# Reshaping a nanobody against a TolA C-terminal domain

An exposed β-strand edge beside a helix poses a double chemical problem. The strand offers backbone groups that need hydrogen-bond partners in precise positions, while the helix presents aromatic rings amid charged side chains. A binder has to fit both at once. Here that site belonged to the cell envelope integrity TolA C-terminal domain-containing protein of Photobacterium leiognathi, and the binder was a 126-residue nanobody. All structures and binding outcomes below were computed, not measured.

Target sequence: MTQYSGVYMRLLREEMGNLSAYLGSECSLNMHLSDKGLVERVEMQSQSKLCRVAFNAIWEIAFFPLPADKQDADKLRDVKLLVSPQ

Starting nanobody: EVQLVESGGGLVQAGDSLRLSCTASGRIFSRNVVAWFRQAPGKEREFVSVISTNGGIADYADSVRGRFSISADSAKNTVYLQMNSLKPEDTAVYYCAVPDPSGSTISIYSAENYHWGQGTQVTVSS

A model of the two together, with the target as the first chain:
């Protein structure tokens, strides 16, 4: 369970790169994955520049891994992401 | 700016096959989502197929599942739609599309907030 939330944030952070310009900002996004981990829907919760960067990064990643166990995978298909550079 | 160019459309008979190509310029498909939609006369654009170009994960509309196959060749910056066992109801303009980065909500199955190619006509006679 928890190991996959860290994986998603790691992948997102790698794609976004250096976020020093956005220290103190935060962005919330909702992301929905298919049963194979394909990004099928993303909603920005705000229109900030940080959210724009995160939104674009999700669509560049296009695919997030799911665990093989179906019950664990189903829990990770509806994901709320909070990006808060420190 | 990305520009998408579809090719491979034409006039064929029911039961025939066609392969459509979508080539991008100005941006590489190395990590992206690419979709095919189609639009028949007098109808809205409808989802056909989608692929994650970096993972090779694909999905299909039920009406084409088992007959159409989507694939990617990242070295050629190209996505293909192989259409087998074509039927007259497959007649449409076929568009490739990528998510529009200016959007705030995108769903891969809906025609909203996509960046579109010019389209290629596929006509299947009975």
């Amino acid at each position: 369970m928890t190991q996959y939330s860290g994986v998603y944030m790691r992948l997102l952070r790698e794609e976004m790169g250096n976020l020093s310009a956005y220290l103190g900002s935060e962005c919330s996004l909702n992301m929905h994955l298919s049963d194979k981990g394909l990004v099928e829907r993303v909603e920005m919760q705000s229109q900030s520049k940080l959210c724009r960067v995160a939104f674009n990064a999700i669509w560049e990643i296009a695919f997030f891994p799911l665990p093989a166990d179906k019950q664990d995978a189903d829990k990770l298909r509806d994901v709320k992401l909070l990006v808060s550079p420190q | 700016e990305v520009q998408l160019v579809e090719s491979g459309g034409g006039l064929v008979q029911a039961g025939d096959s066609l392969r459509l190509s979508c080539t991008a310029s100005g941006r590489i498909f190395s990590r992206n989502v690419v979709a095919w939609f189609r639009q028949a006369p007098g109808k809205e654009r409808e989802f056909v197929s989608v692929i994650s170009t970096n993972g090779g994960i694909a999905d299909y509309a039920d009406s084409v599942r088992g007959r159409f196959s989507i694939s990617a060749d990242s070295a050629k910056n190209t996505v293909y739609l192989q259409m087998n066992s074509l039927k007259p109801e497959d007649t449409a303009v076929y568009y490739c599309a990528v998510p529009d980065p200016s959007g705030s909500t995108i769903s891969i199955y809906s025609a909203e907030n996509y960046h579109w190619g010019q389209g290629t006509q596929v006509t299947v006679s009975s």

Residues are numbered sequentially along each chain, without an antibody numbering scheme.

In the starting model, the binder's CDR3 loop paired with the target strand running from Glu40 to Met44 and lay against the target's helical Arg52, Phe55 and Trp59. CDR1 formed salt bridges with target Glu15 and Glu60, and CDR2 reached target Lys36, Ile61 and Phe63. Each variant was built from, and compared with, the best design up to that point, called the working design.

## N32A

Taken alone, the N32A variant may well bind as tightly as the working design, according to the prediction. Asn32 in CDR1 only grazed the target's Trp59, Glu60 and Ala62, and alanine did the same, so the amide apparently contributed little. A hydrogen bond appeared between binder Ser104 and target Gln47, but the substitution was not kept.

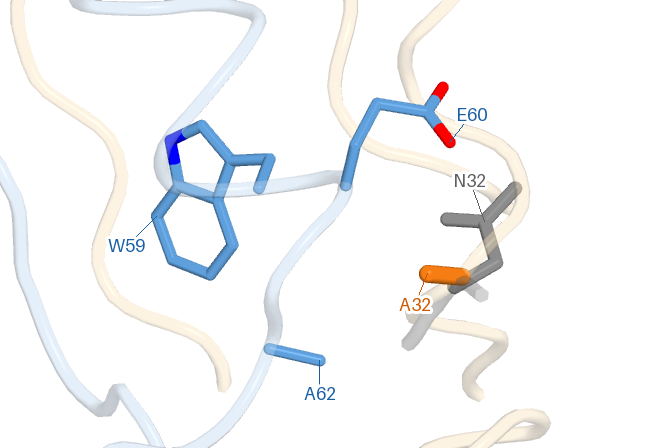
N32A near target Trp59, Glu60 and Ala62, with the old side chain in gray, the new one in orange and target residues in blue. Each close-up shows one of several predicted models, with close polar atoms joined by dashes; the text counts only contacts that most of the models share.

## S102P

The predicted verdict on S102P was a setback. This CDR3 position hydrogen-bonded through its backbone to target Arg52 both before and after. Elsewhere, binder Val33 lost contact with target Trp59, while binder Thr105 gained contact with target Arg41. Proline restricts backbone angles, so it may have shifted the loop unfavorably. Serine stayed.

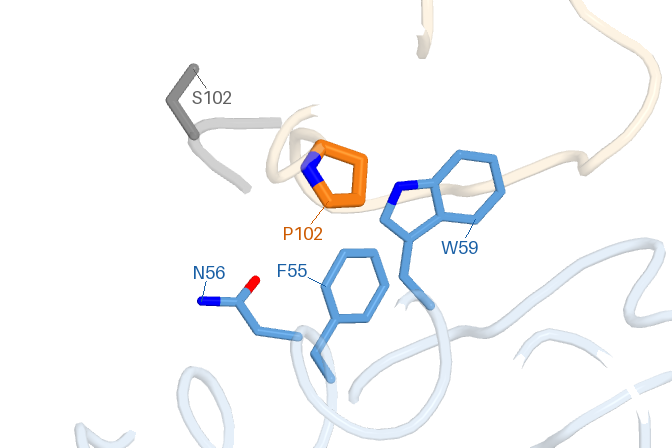
S102P with target Phe55, Asn56 and Trp59, the old binder superimposed on the new pose.

## Y109V

The thing to know about Y109V is that it greatly weakened the predicted interaction. Tyr109 in CDR3 had rested against target Glu40 and hydrogen-bonded to it. With valine, the nanobody could no longer be placed reliably on the target. Valine has neither the reach of the ring nor a hydroxyl, and either loss could have mattered. Tyrosine was retained.

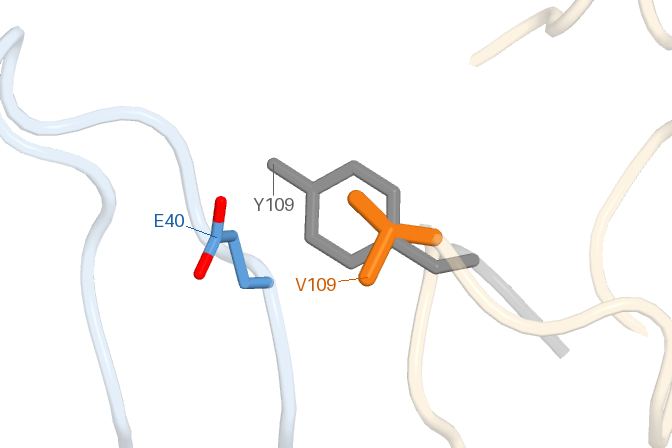
Y109V beside target Glu40.

## R31N and P99M

Against the working design, R31N with P99M likely tied on predicted binding. In CDR1, Arg31 had formed a salt bridge with target Glu15 and touched target Ile61, whereas asparagine merely brushed target Glu60. In CDR3, methionine lay against target Trp59 as proline had. Binder Ser104 gained a hydrogen bond to target Gln47, while binder Val33 and Ile57 lost target Ala62 and Lys36, respectively. The substitutions may have been individually neutral or may have cancelled out, and neither was kept.

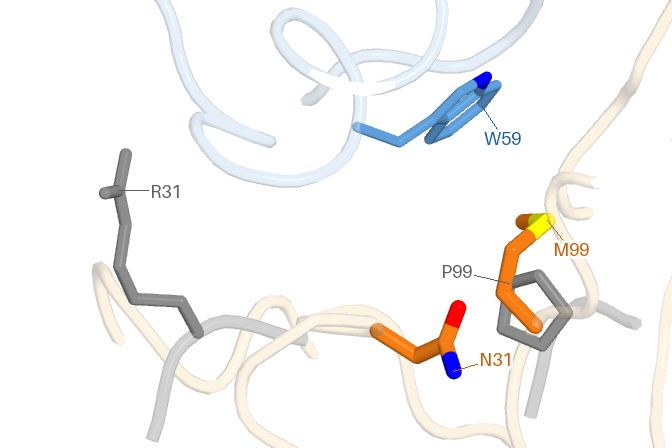
R31N and P99M with target Trp59, the old binder superimposed on the new pose.

## I106W

When I106W was introduced, predicted binding declined. Ile106 in CDR3 made a backbone hydrogen bond with target Val42 and nestled against target Phe55 and Trp59. Tryptophan kept the bond and the Trp59 contact but lost Phe55, which binder Pro101 now touched. The indole was probably too bulky to sit well against both rings, and the variant was dropped.

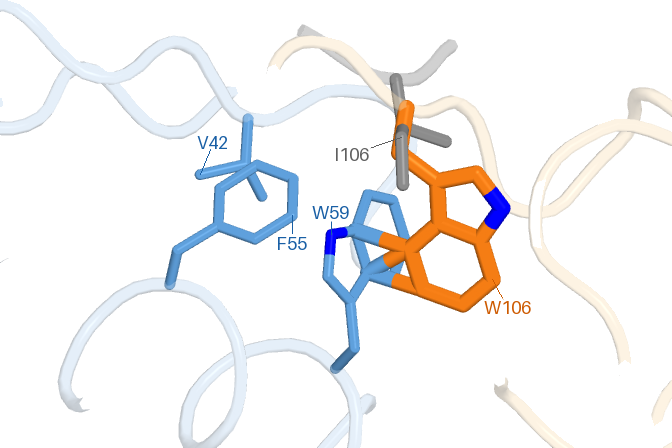
I106W among target Val42, Phe55 and Trp59.

## R31G and I108L

The computed result for R31G with I108L was weaker binding. Glycine at binder position 31 gave up the contacts with target Glu15 and Ile61 and only skimmed target Trp59 and Glu60. Leu108 in CDR3 preserved isoleucine's backbone bond to target Glu40 and its packing against target Leu38, Glu40 and Trp59, and added Val39. The bond from binder Ser104 to target Gln47 also reappeared.

Glycine's flexibility or the loss of isoleucine's strand-favoring β-branch could have been responsible, but the pair did not separate them. Both were discarded.

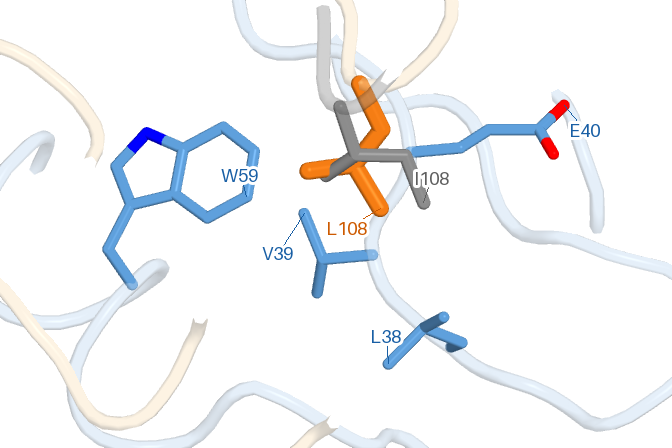
I108L with target Leu38, Val39, Glu40 and Trp59.

## I57A

On its own, I57A was predicted to bind about as tightly as the working design. Ile57 in CDR2 had touched target Lys36 and Phe63, and alanine kept only Phe63. CDR1 also changed partners: binder Arg31 traded its salt bridge with target Glu15 for a hydrogen bond to target Asn56, and binder Asn32 bonded to the backbone of target Trp59 and Glu60. A large side chain seemed unnecessary at position 57, but with no gain, isoleucine stayed.

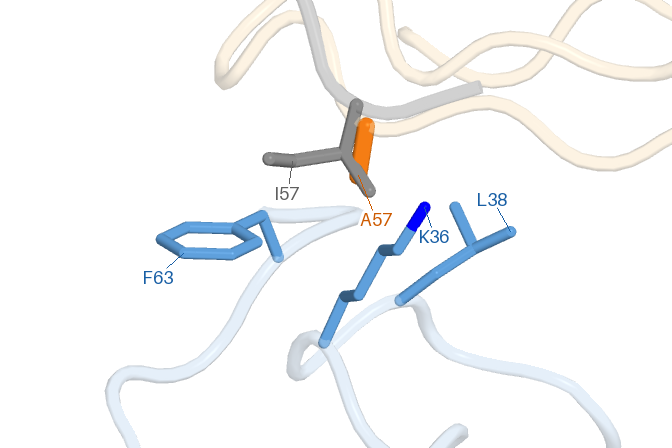
I57A near target Lys36, Leu38 and Phe63.

## V50I and S107L

In summary, V50I with S107L was a predicted step backward. Position 50 in CDR2 hardly reached target Leu38 with either side chain, and position 107 in CDR3 lay against target Arg41 as either serine or leucine. The added hydrocarbon thus found no new partners. Meanwhile, the binder's framework Arg65 came close to the like-charged target Lys36, and binder Val33 lost target Ala62. Those shifts may explain the decline, which could not be assigned to either substitution. Neither was carried forward.

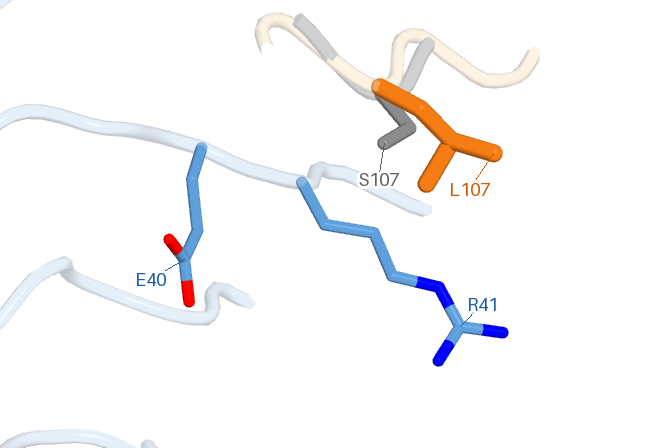
S107L beside target Glu40 and Arg41.

## I106V and Y109S

The main point about I106V with Y109S is that it severely weakened the modelled interaction. The original binder residues had engaged target Val42, Phe55 and Trp59 from position 106 and target Glu40 from position 109, but the variant had no dependable bound arrangement. Since replacing Tyr109 alone had done similar damage, its loss was the likelier cause, and serine's short-reaching hydroxyl did not rescue this pair. The working design was unchanged.

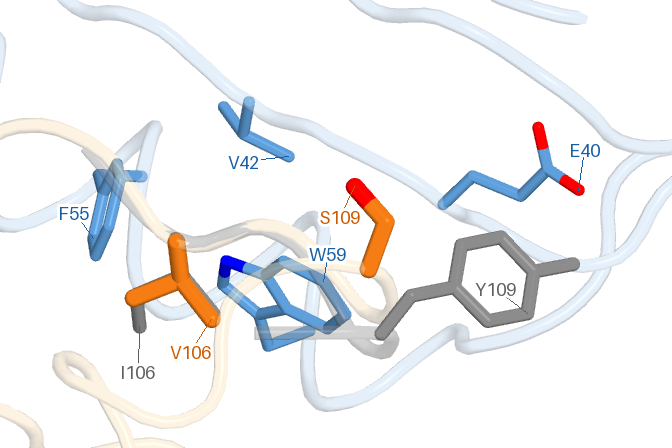
I106V and Y109S with target Glu40, Val42, Phe55 and Trp59.

## P99L

Against the working design, P99L likely won on predicted binding. Both proline and leucine contacted target Trp59. Around them, binder Arg31 gained a salt bridge with target Glu60, binder Asn54 bonded to that residue's backbone, and binder Ile57 exchanged target Lys36 for Leu38. Binder Val33 lost target Ala62.

Leucine may have fitted the indole better or let the loops settle differently. Simply removing proline was not shown to suffice, since methionine had tied, albeit alongside R31N. The P99L variant became the working design.

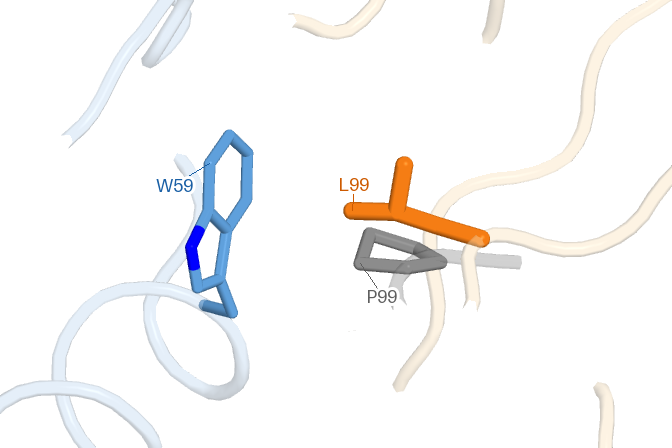
P99L against target Trp59.

## P101I

When P101I was added, predicted binding improved. In the working design, Pro101 of CDR3 bonded through its backbone to target Arg52 and touched target Trp59. Isoleucine retained these contacts and also reached target Asn56. Its branched hydrocarbon plausibly covered more of the helix face without disturbing the backbone bond. P101I joined P99L in the working design.

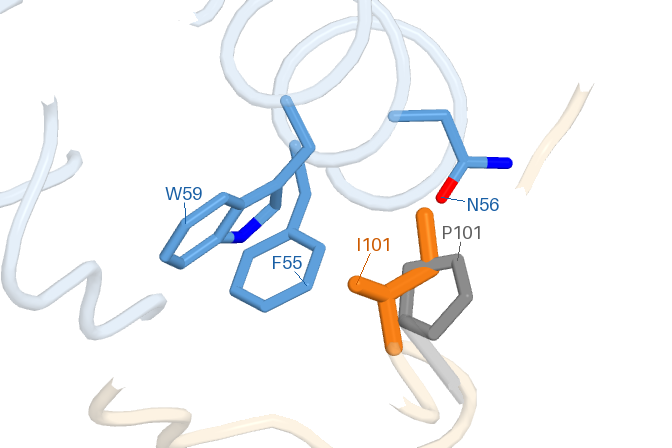
P101I with target Phe55, Asn56 and Trp59.

## S104A

The computation for S104A gave essentially unaltered binding. Serine and alanine at this CDR3 position both touched target Met44 and formed a backbone-to-backbone hydrogen bond with it. Such a bond needs no hydroxyl, which probably explains the tolerance. Ser104 remained.

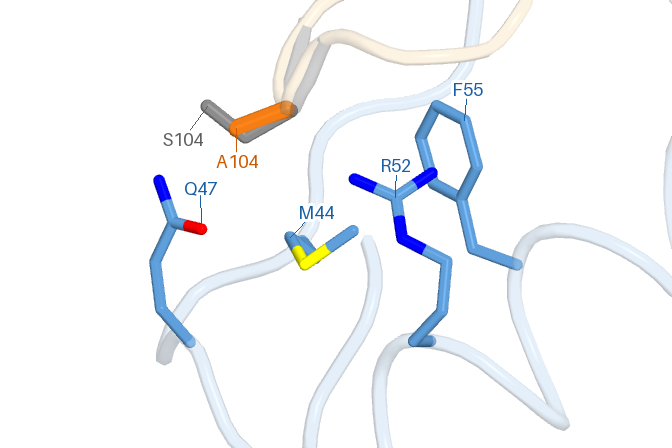
S104A near target Met44, Gln47, Arg52 and Phe55.

## G103A and I108R

Taken together, G103A and I108R were predicted to bind far less tightly than the working design. Gly103 in CDR3 had bonded through its backbone to target Arg52, and Ile108 had paired with target Glu40 while contacting target Leu38 and Trp59. No trustworthy pose emerged for the variant. Alanine may have disfavored a backbone shape open to glycine, or arginine may have forced a charge among nonpolar groups. Either could have been enough, and both were rejected.

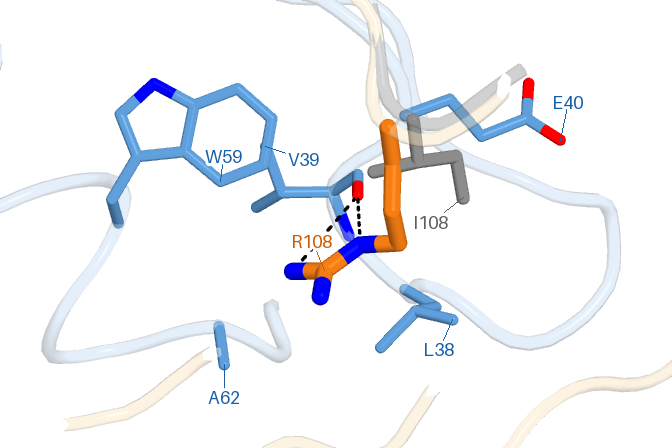
I108R with target Leu38, Val39, Glu40, Trp59 and Ala62.

## I106P

The predicted outcome for I106P was a major setback. Proline still touched target Phe55 and Trp59, but the backbone bond to target Val42 disappeared. Binder Ser104 also lost its bond and packing with target Met44, and binder Ser107 lost target Arg41. Proline has no backbone NH to donate and fits strands poorly, so it probably undid the neighboring strand pairing as well. The variant was set aside.

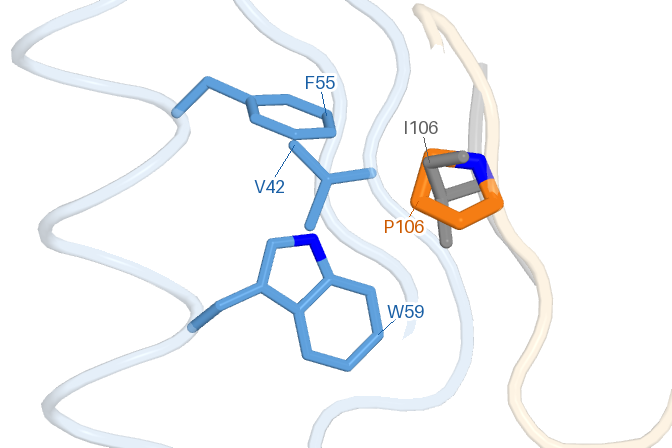
I106P among target Val42, Phe55 and Trp59.

## N54R and I106V

What stood out about N54R with I106V was that it strengthened the predicted interaction. Arg54 in CDR2 kept asparagine's hydrogen bond to the backbone of target Glu60 and added a salt bridge with target Glu15. Val106, still β-branched, preserved the bond to target Val42 and the contacts with target Phe55 and Trp59. The binder's Asp59 gained a salt bridge with target Lys36, though it also approached the like-charged target Asp35, and binder Ile108 lost target Leu38.

Arginine's long, positive side chain offered a plausible explanation, but neither substitution was tested alone. Valine was at least compatible with the site, reinforcing the suspicion that Y109S had spoiled the earlier pair. Both substitutions entered the working design.

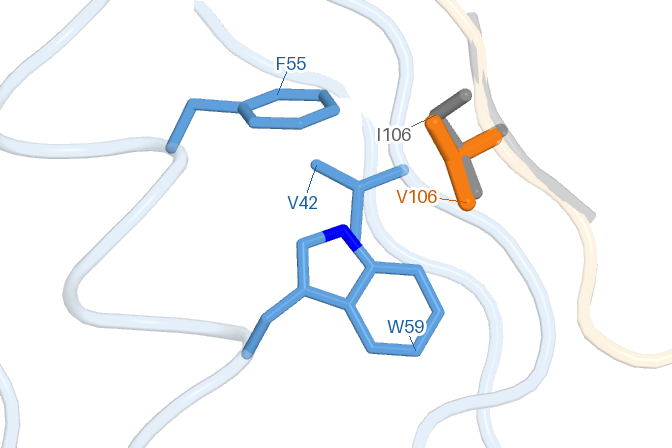
I106V among target Val42, Phe55 and Trp59.

## I57V

Against the working design, I57V likely tied on predicted binding. By this stage binder Ile57 contacted only target Phe63, while valine touched both Phe63 and Leu38. The extra contact brought no evident benefit, consistent with the tolerance already seen for alanine. Isoleucine was kept.

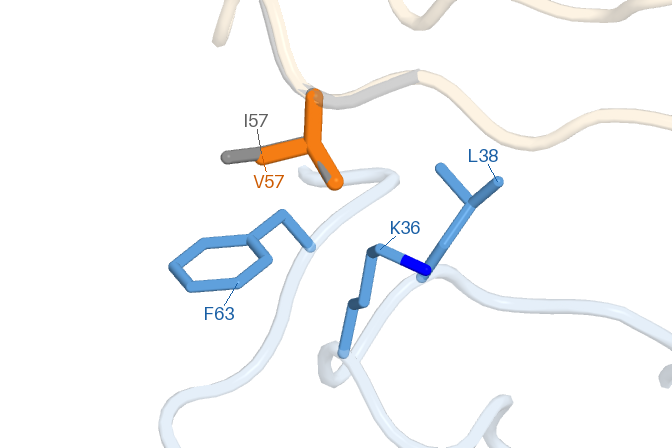
I57V near target Lys36, Leu38 and Phe63.

## The final design

The best design carried N54R, P99L, P101I and I106V. It was predicted to bind far better than the starting nanobody, with a confidently modelled interface.

Final sequence: EVQLVESGGGLVQAGDSLRLSCTASGRIFSRNVVAWFRQAPGKEREFVSVISTRGGIADYADSVRGRFSISADSAKNTVYLQMNSLKPEDTAVYYCAVLDISGSTVSIYSAENYHWGQGTQVTVSS

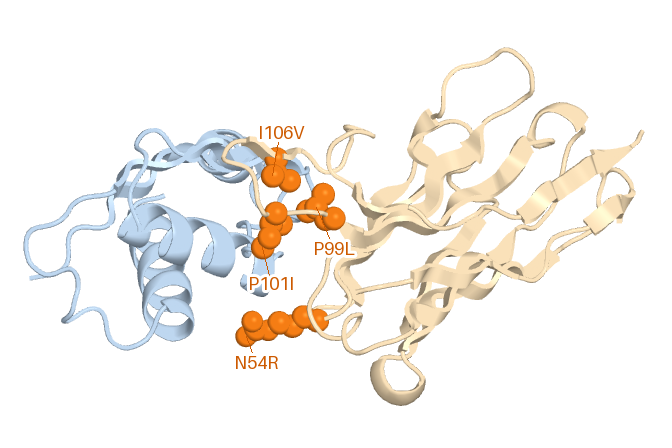
The whole final complex, with the target in pale blue, the binder in pale orange and side chains that differ from the start as orange spheres.

## What this target wants from a binder

The predictions favored a CDR3 whose backbone paired with target Met44, Val42 and Glu40 through binder positions 104, 106 and 108, and met target Arg52 through positions 101 to 103. Around target Trp59 they favored medium-sized aliphatic side chains: leucine at binder position 99, isoleucine at 101 and 108, and valine or isoleucine at 106. They also favored keeping binder Tyr109 against target Glu40. Arginine at binder position 54 suited target Glu15, although its benefit was seen only together with I106V. Binder positions 32, 57 and 104 tolerated alanine.

The predictions disfavored proline at binder positions 102 and 106, tryptophan at 106, and small replacements for Tyr109. The pairs G103A with I108R, R31G with I108L, and V50I with S107L also fared worse, without revealing which member was at fault. Overall, the models favored leaving the strand pairing intact while refining the hydrophobic fit along the helix beside it.